# Fitting a nanobody to a bacterial thioredoxin domain-containing protein

How can a binder cover an oily patch ringed with charges? On our target, a bacterial thioredoxin domain-containing protein, helices and neighboring loops present nonpolar side chains amid lysine, arginine and aspartate. Burying the nonpolar groups is generally favorable, but charges pulled out of water need new partners.

Target sequence: MKAPLFELPYLDRDELFKLEDVIGEKVVILTFWVSWCPDCSRDMPKKEQFYKTMRHDNIEMLTINVPGRERDEGEAEKFQDQFLTQPTLKDRGTEVYDLFECESVPTTVVIDLEGNIVGKFGDQDDFVEVIKIVGDYFPAR

Starting nanobody: QVQLQESGGGLVQAGGSLRLSCAASGSTFDVWMITWYRQAPGKQREWVATMFDTGLILYASSVEGRFTLSRDNAKNTVYLQMNSLKPEDTAVYYCNLYKFGEDYWGQGTQVTVSS

Predicted starting complex, target first:
């Protein structure tokens, strides 16, 4: 199934990310989250560890904060400051969250080099299952 | 091609330790991911730990602090040191290597932890 294309600003700066610009060049990993979610706080450290060690030439790994599901102003920025070195995008309410048919947070989506969604993972999935799928698309070393 | 052999399983009392080995042969030990899984009878296979070629190691929360993954490149062998074993650790343990889009699996080694 083709991933829906989108453009979103970064949470911390006036710059747009366009999914179209990376399709065909990198495998894309998206994590949808909100600041008050205990599962997001529990799961994000492993993703951050992976992000810090992975080869960025082959993977575009980003998070998407979902403001339409946030509870308090400024809390997403505090979460980013505390937990994230990954680039973080700011959804428009729940627009992109809904385009990807997310049912919960955190939701992790993997998009292959052809722009197809090859994995969609909820809070009950281990992050290593995401990494296994991504590994199928890494170039030979 | 790469062939895997797990060893080191056995019967141990709760609180005890075992060291599992996964020996690779047939090619260079140039792999992207080395993973241990386990499977108890009647249950789905469960992820235990993964070592990446970058040196990053991730553990399942059920084993973190008790299990340690390591490798000996000279012997093409990965080790899973299991300490403070519990009856719920009882399972067949499988080694998995990922290289160039291909998975390689061992045959498994039985670990039984008695109370």
């Amino acid at each position: 199934m083709k991933a829906p294309l989108f453009e979103l600003p970064y949470l911390d700066r006036d710059e747009l990310f366009k999914l179209e610009d990376v399709i065909g060049e990198k495998v894309v990993i998206l994590t949808f989250w909100v600041s008050w979610c205990p599962d997001c706080s529990r799961d994000m450290p492993k993703k951050e560890q992976f992000y810090k060690t992975m080869r960025h030439d082959n993977i575009e790994m980003l998070t998407i904060n979902v403001p339409g599901r946030e509870r308090d102003e400024g809390e997403a920025e505090k979460f980013q400051d505390q937990f994230l070195t990954q680039p973080t995008l700011k959804d428009r309410g729940t627009e992109v969250y809904d385009l990807f048919e997310c049912e919960s947070v955190p939701t992790t989506v993997v998009i292959d080099l052809e722009g197809n969604i090859v994995g969609k993972f909820g809070d009950q999935d281990d992050f290593v299952e995401v990494i296994k799928i991504v590994g199928d698309y890494f170039p030979a070393r | 091609q790469v062939q895997l052999q797990e060893s080191g399983g056995g019967l141990v009392q709760a609180g005890g330790s075992l060291r599992l080995s996964c020996a690779a042969s047939g090619s260079t030990f140039d792999v992207w991911m080395i993973t241990w899984y386990r499977q108890a009878p009647g249950k789905q296979r469960e992820w235990v730990a993964t070592m990446f070629d970058t040196g990053l190691i991730l553990y399942a929360s059920s084993v973190e602090g008790r299990f340690t993954l390591s490798r000996d490149n000279a012997k093409n062998t990965v080790y899973l040191q299991m300490n403070s074993l519990k009856p719920e650790d009882t399972a067949v343990y499988y080694c998995n290597l990922y290289k160039f889009g291909e998975d390689y699996w061992g045959q498994g080694t039985q670990v039984t932890v008695s109370s």

All structures and binding outcomes here are computed, with no measured affinities behind them. Each step mutates the best nanobody so far, called the template. Numbering runs sequentially along each chain, without an antibody scheme.

## 1. L56R

Binder L56, in CDR2, rests against target Q49 and F50. What does arginine do here?

Prediction: The variant ranks worse. It finds no reliable pose, perhaps because a charge suits the target's aromatic ring poorly.

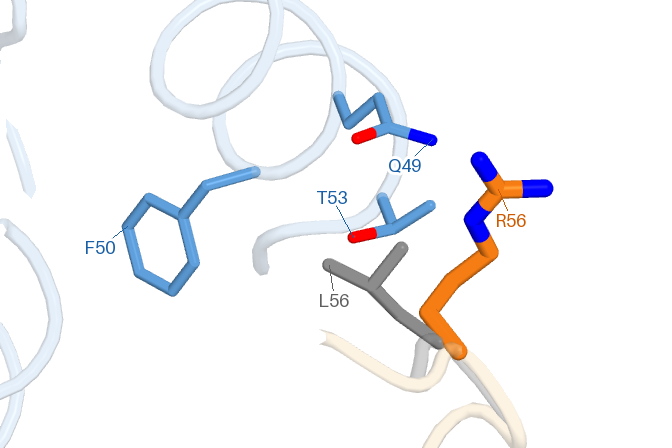
L56R overlaid on the template's pose, with the old side chain gray, the new one orange, and target Q49, F50 and T53 blue. Only one of the repeated predictions is pictured each time, with dashes for its possible hydrogen bonds; only those that persist from model to model count as bonds in the text.

## 2. F52Y

Binder F52, also in CDR2, lies against target F50 and I131. What follows when tyrosine adds a hydroxyl?

Prediction: Binding is less likely, by the model. The pose is uncertain; the added bulk or polarity may fit this oily spot badly.

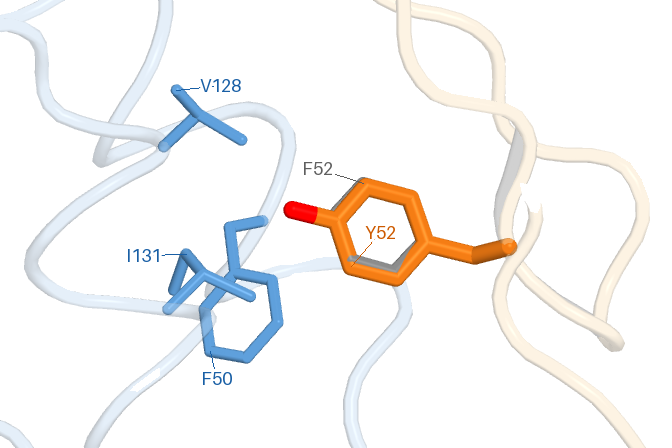
F52Y overlaid on the template's pose, with target F50, V128 and I131.

## 3. L58Y

The binder's CDR2 residue L58 touches target K46 and Q49. How does tyrosine compare?

Prediction: A weaker binder is expected. No dependable contacts emerge, so crowding by the ring is only a guess.

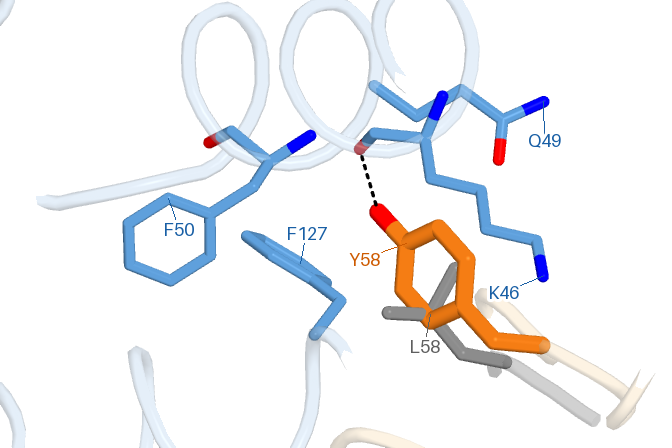
L58Y with target K46, Q49, F50 and F127.

## 4. F100S/D103N

In the binder's CDR3, F100 contacts target A140 and R141, and D103 forms a salt bridge with target K132. What if both ring and charge go?

Prediction: The pair ranks about the same, and the template stays. S100 has no lasting contact, N103 hydrogen-bonds to target K132, and binder T50 settles against target V128. Neither ring nor charge appears essential.

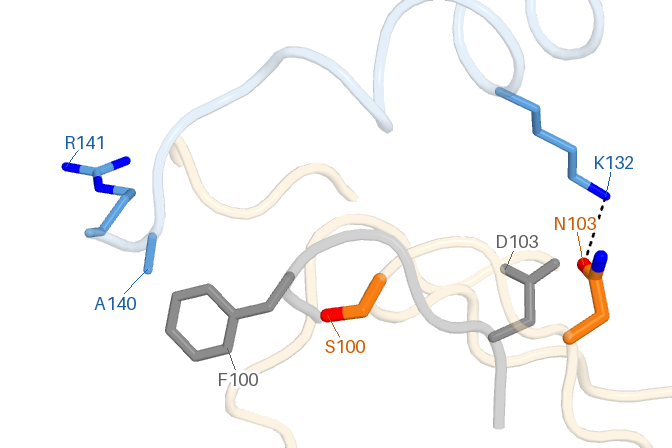
F100S/D103N with target K132, A140 and R141.

## 5. T50I/L58D

In the binder's CDR2, T50 grazes target V128, while L58 meets target K46 and Q49. How do isoleucine and aspartate fare in their places?

Prediction: This design ranks worse. It has no trustworthy pose, and neither mutation can be blamed alone.

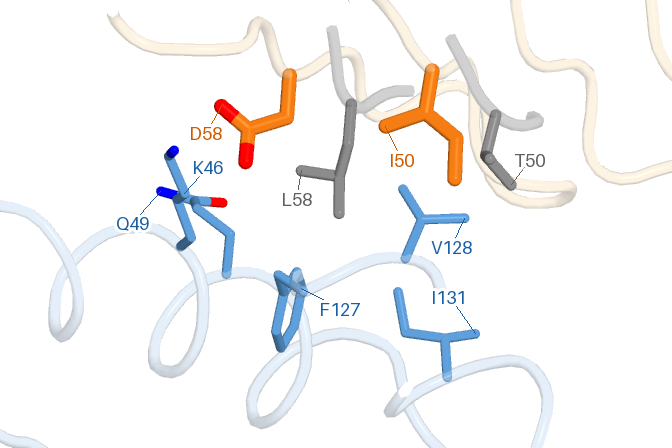
T50I/L58D with target K46, Q49, F127, V128 and I131.

## 6. T50D

What if binder T50, at the edge of target V128, becomes aspartate?

Prediction: The variant is less likely to bind, by the model. Its placement is unresolved, but burying a carboxylate beside valine is plausibly costly.

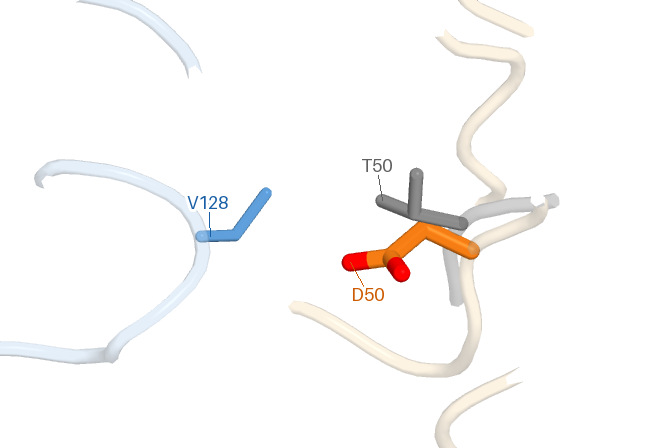
T50D with target V128.

## 7. D53N

Binder D53, in CDR2, forms a salt bridge with target R141. What happens with a neutral amide?

Prediction: The ranking is essentially unchanged, so the template stays. N53 holds no steady contact, and binder Y59 loses its backbone hydrogen bond to target K46. New hydrogen bonds, from binder W32 and G101 to target I131 and D136 respectively, may compensate.

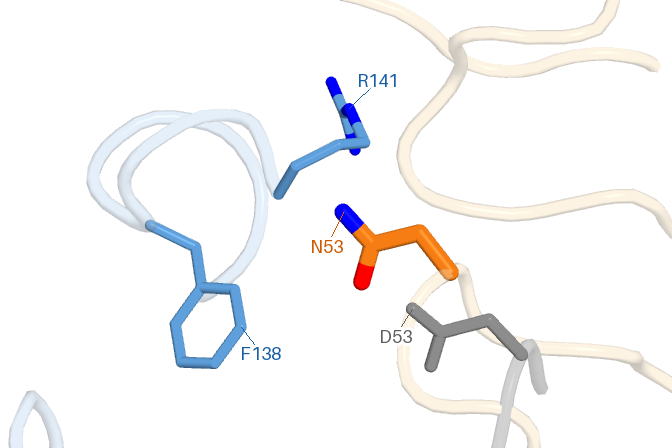
D53N with target F138 and R141.

## 8. F52W

Return to binder F52, against target F50 and I131. What does a larger ring system do?

Prediction: We expect a weaker binder. No convincing pose forms, possibly because tryptophan needs more room than this spot offers.

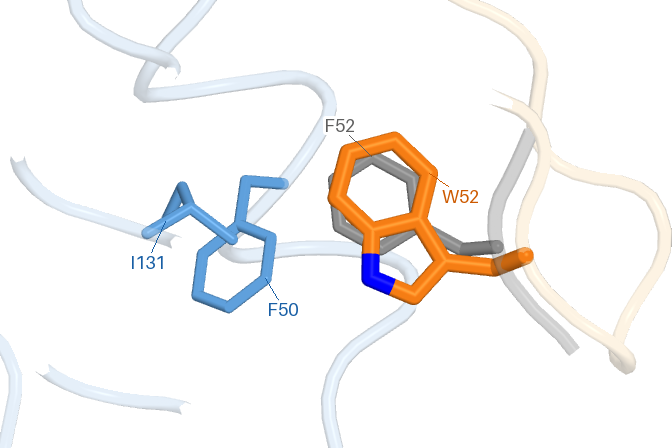
F52W overlaid on the template's pose, with target F50 and I131.

## 9. M33I/Y59F

Binder M33, in CDR1, contacts target I131 and K132; binder Y59, in CDR2, hydrogen-bonds through its backbone to target K46. What comes of branching the first and removing the second's hydroxyl?

Prediction: The combination ranks worse. Without a reliable pose, contacts cannot explain why or single out either mutation.

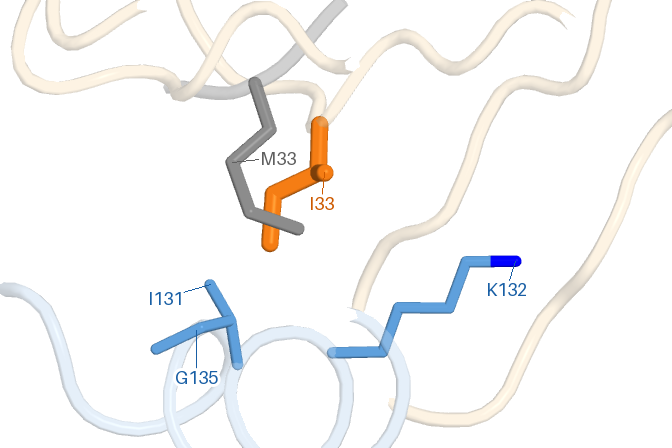
M33I with target I131, K132 and G135.

## 10. F52Y/L56T

Binder F52 touches target F50 and I131, and binder L56 touches target Q49 and F50. How does tyrosine behave with a smaller neighbor, threonine?

Prediction: By the model, this pair is less likely to bind. The pose is doubtful, and threonine evidently fails to rescue a mutation already unfavorable alone.

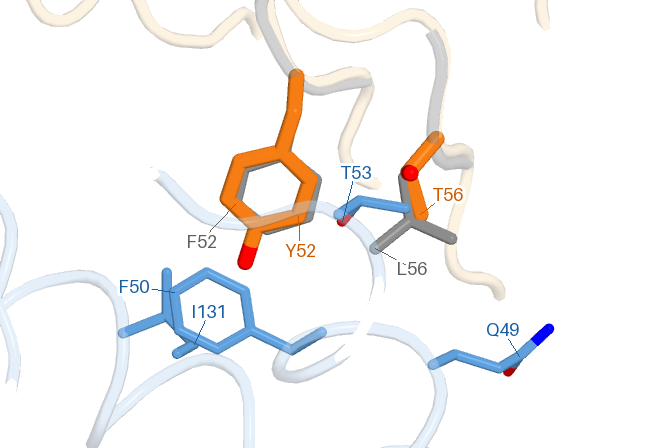
F52Y/L56T overlaid on the template's pose, with target Q49, F50, T53 and I131.

## 11. F100D

Binder F100 lies on target A140 and R141. What does a negative charge do near that arginine?

Prediction: The mutant is expected to bind more weakly, leaving the starting design as the template. Its pose is unsettled. Since serine is tolerated in step 4, the charge seems a likelier cause than the missing ring.

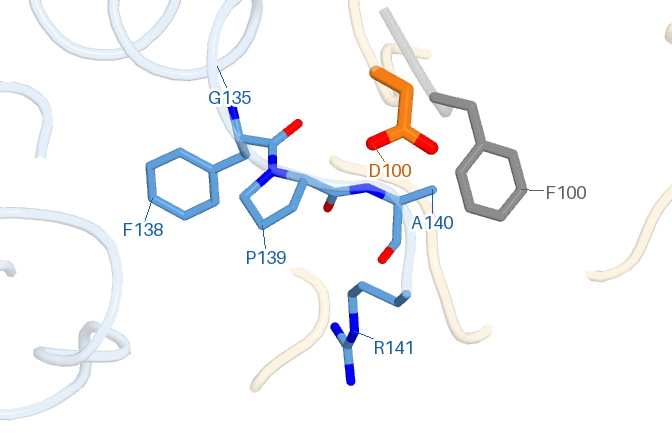
F100D overlaid on the template's pose, with target G135, F138, P139, A140 and R141.

## 12. F52L

Suppose binder F52, against target F50 and I131, becomes leucine. What follows?

Prediction: The design ranks far better and becomes the template. L52 keeps both partners, binder W32 gains a hydrogen bond to the backbone of target I131, and binder F100 reaches target P139. A smaller nonpolar side chain probably lets the surrounding loops seat more closely.

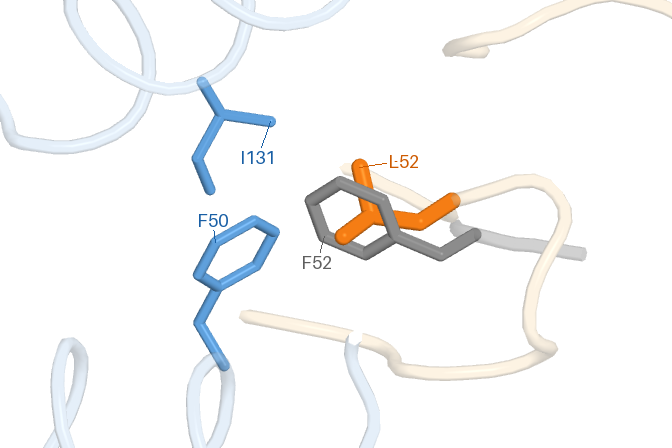
F52L with target F50 and I131.

## 13. T50L/D53F

In this template, binder T50 brushes target V128, and binder D53 forms a salt bridge with target R55. What if both turn nonpolar?

Prediction: Binding is more likely, by the model, and both mutations carry forward. L50 skims target V128 and I131, while F53 lies against target M54, F138 and R141. Binder W32 adds target M54 and V134, though some contacts elsewhere lapse. Extra nonpolar burial may explain the pair's gain.

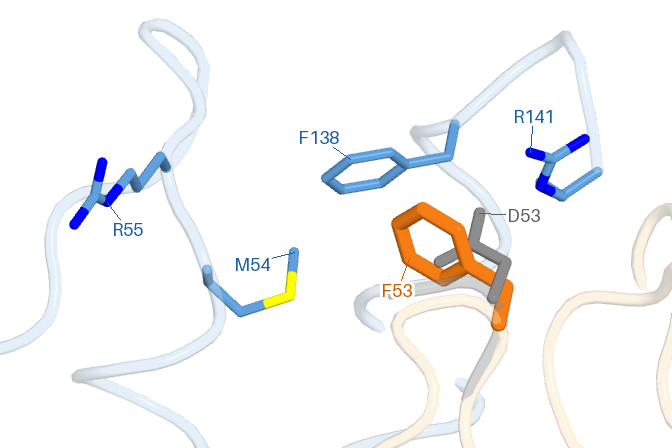
D53F with target M54, R55, F138 and R141.

## 14. L52S

Binder L52 now rests on target F50. What happens on shrinking it to serine?

Prediction: A far weaker binder is expected. S52 only grazes target I131, the pose shifts, and binder W32 loses target M54 and I131. Serine is probably too small and polar to support this patch.

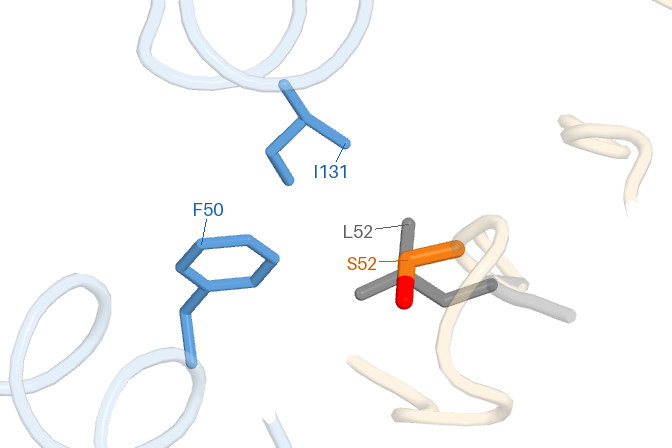
L52S with target F50 and I131.

## 15. V31L/Y59W

Binder V31, in CDR1, just reaches target R141, and binder Y59 just reaches target K46. What does enlarging both do?

Prediction: The variant ranks far worse. L31 has no stable partner, W59 still only brushes target K46, and binder W32 loses target M54 and I131. The harm may be indirect, through W32, and either mutation could cause it.

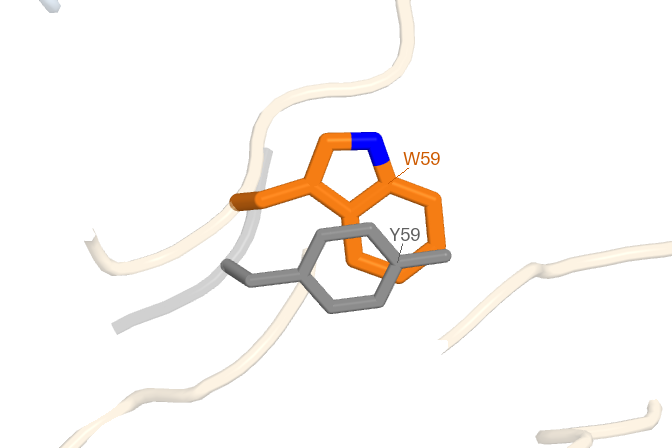
Y59W, with no target residue near enough to draw.

## 16. Y98W

Binder Y98, in CDR3, leans on target K132 and hydrogen-bonds to target D136. How does tryptophan compare?

Prediction: It is less likely to bind, by the model. W98 keeps target K132 but loses the hydrogen bond, and binder F100 leaves target R141. These losses apparently outweigh gains elsewhere, including framework hydrogen bonds to target Q124.

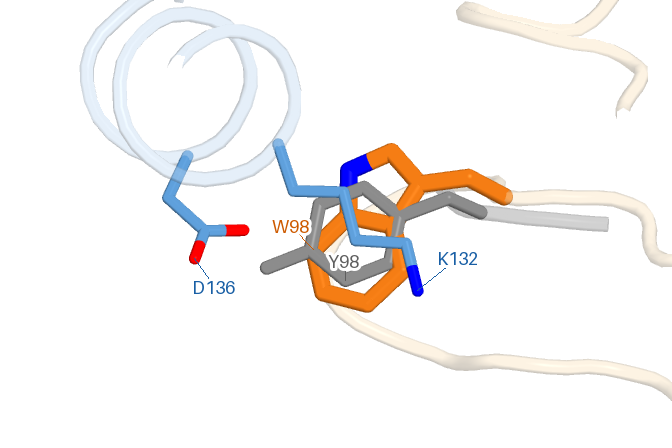
Y98W with target K132 and D136.

## 17. W32Y

Binder W32, in CDR1, contacts target M54, I131, V134, G135 and F138, and hydrogen-bonds to the I131 backbone. What does tyrosine do here?

Prediction: The design is expected to be a much weaker binder. Y32 makes no persistent contact and the pose moves, suggesting that tyrosine cannot reproduce the indole's broad face and hydrogen-bond geometry.

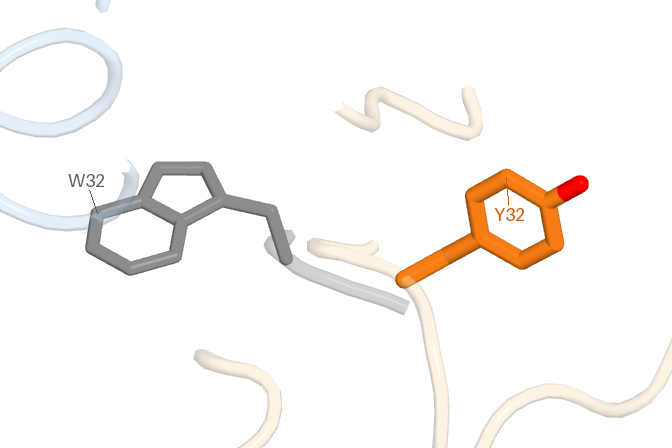
W32Y, with the template overlaid on the new pose and no target residue near enough to draw.

## 18. M33L/L58S

Binder M33 touches target V128, I131 and K132, while binder L58 touches target Q49 and F127. How do leucine and serine fare in their places?

Prediction: The pair ranks far better and joins the template. L33 rests on target I131, and S58 hydrogen-bonds to target Q49. Binder W47 and L50 now meet target F127, and W47 hydrogen-bonds to the backbone of target Q124. The pair may make room for the framework to approach, but neither mutation is tested alone.

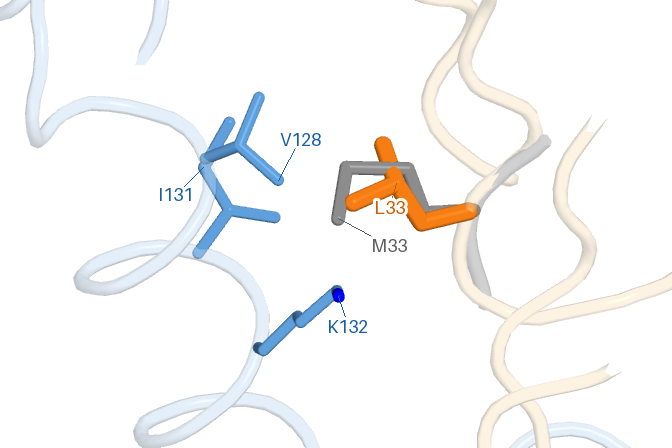
M33L with target V128, I131 and K132.

## What does this target want?

The best design carries M33L/T50L/F52L/D53F/L58S and ranks far better than the start.

Final sequence: QVQLQESGGGLVQAGGSLRLSCAASGSTFDVWLITWYRQAPGKQREWVALMLFTGLISYASSVEGRFTLSRDNAKNTVYLQMNSLKPEDTAVYYCNLYKFGEDYWGQGTQVTVSS

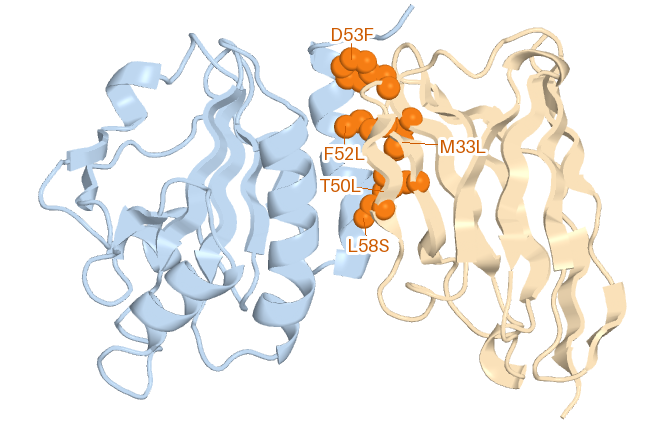
The final complex, with the target pale blue, the binder pale orange, and side chains that differ from the start as orange spheres.

The predictions favor a closely fitted nonpolar center. Binder W32 spreads across target M54, I131, V134, G135 and F138, while position 52 prefers a medium-sized aliphatic side chain against target F50. Binder L33, L50 and F53 extend this surface, though their support comes only from paired mutations, and framework W47 covers target F127 and V128.

At the rim, the favored design supplies polar partners: binder S58 for target Q49, Y98 for target D136, E64 for target K46, and Y37 and D103 for target K132. The charge on D103 appears dispensable, at least in the starting design.

The predictions argue against aromatic rings or serine at binder position 52, aspartate at 50 or 100, arginine at 56, tyrosine at 58, and enlarging 31 and 59 together. They also warn against treating aromatics as interchangeable, favoring tryptophan over tyrosine at 32 and the reverse at 98.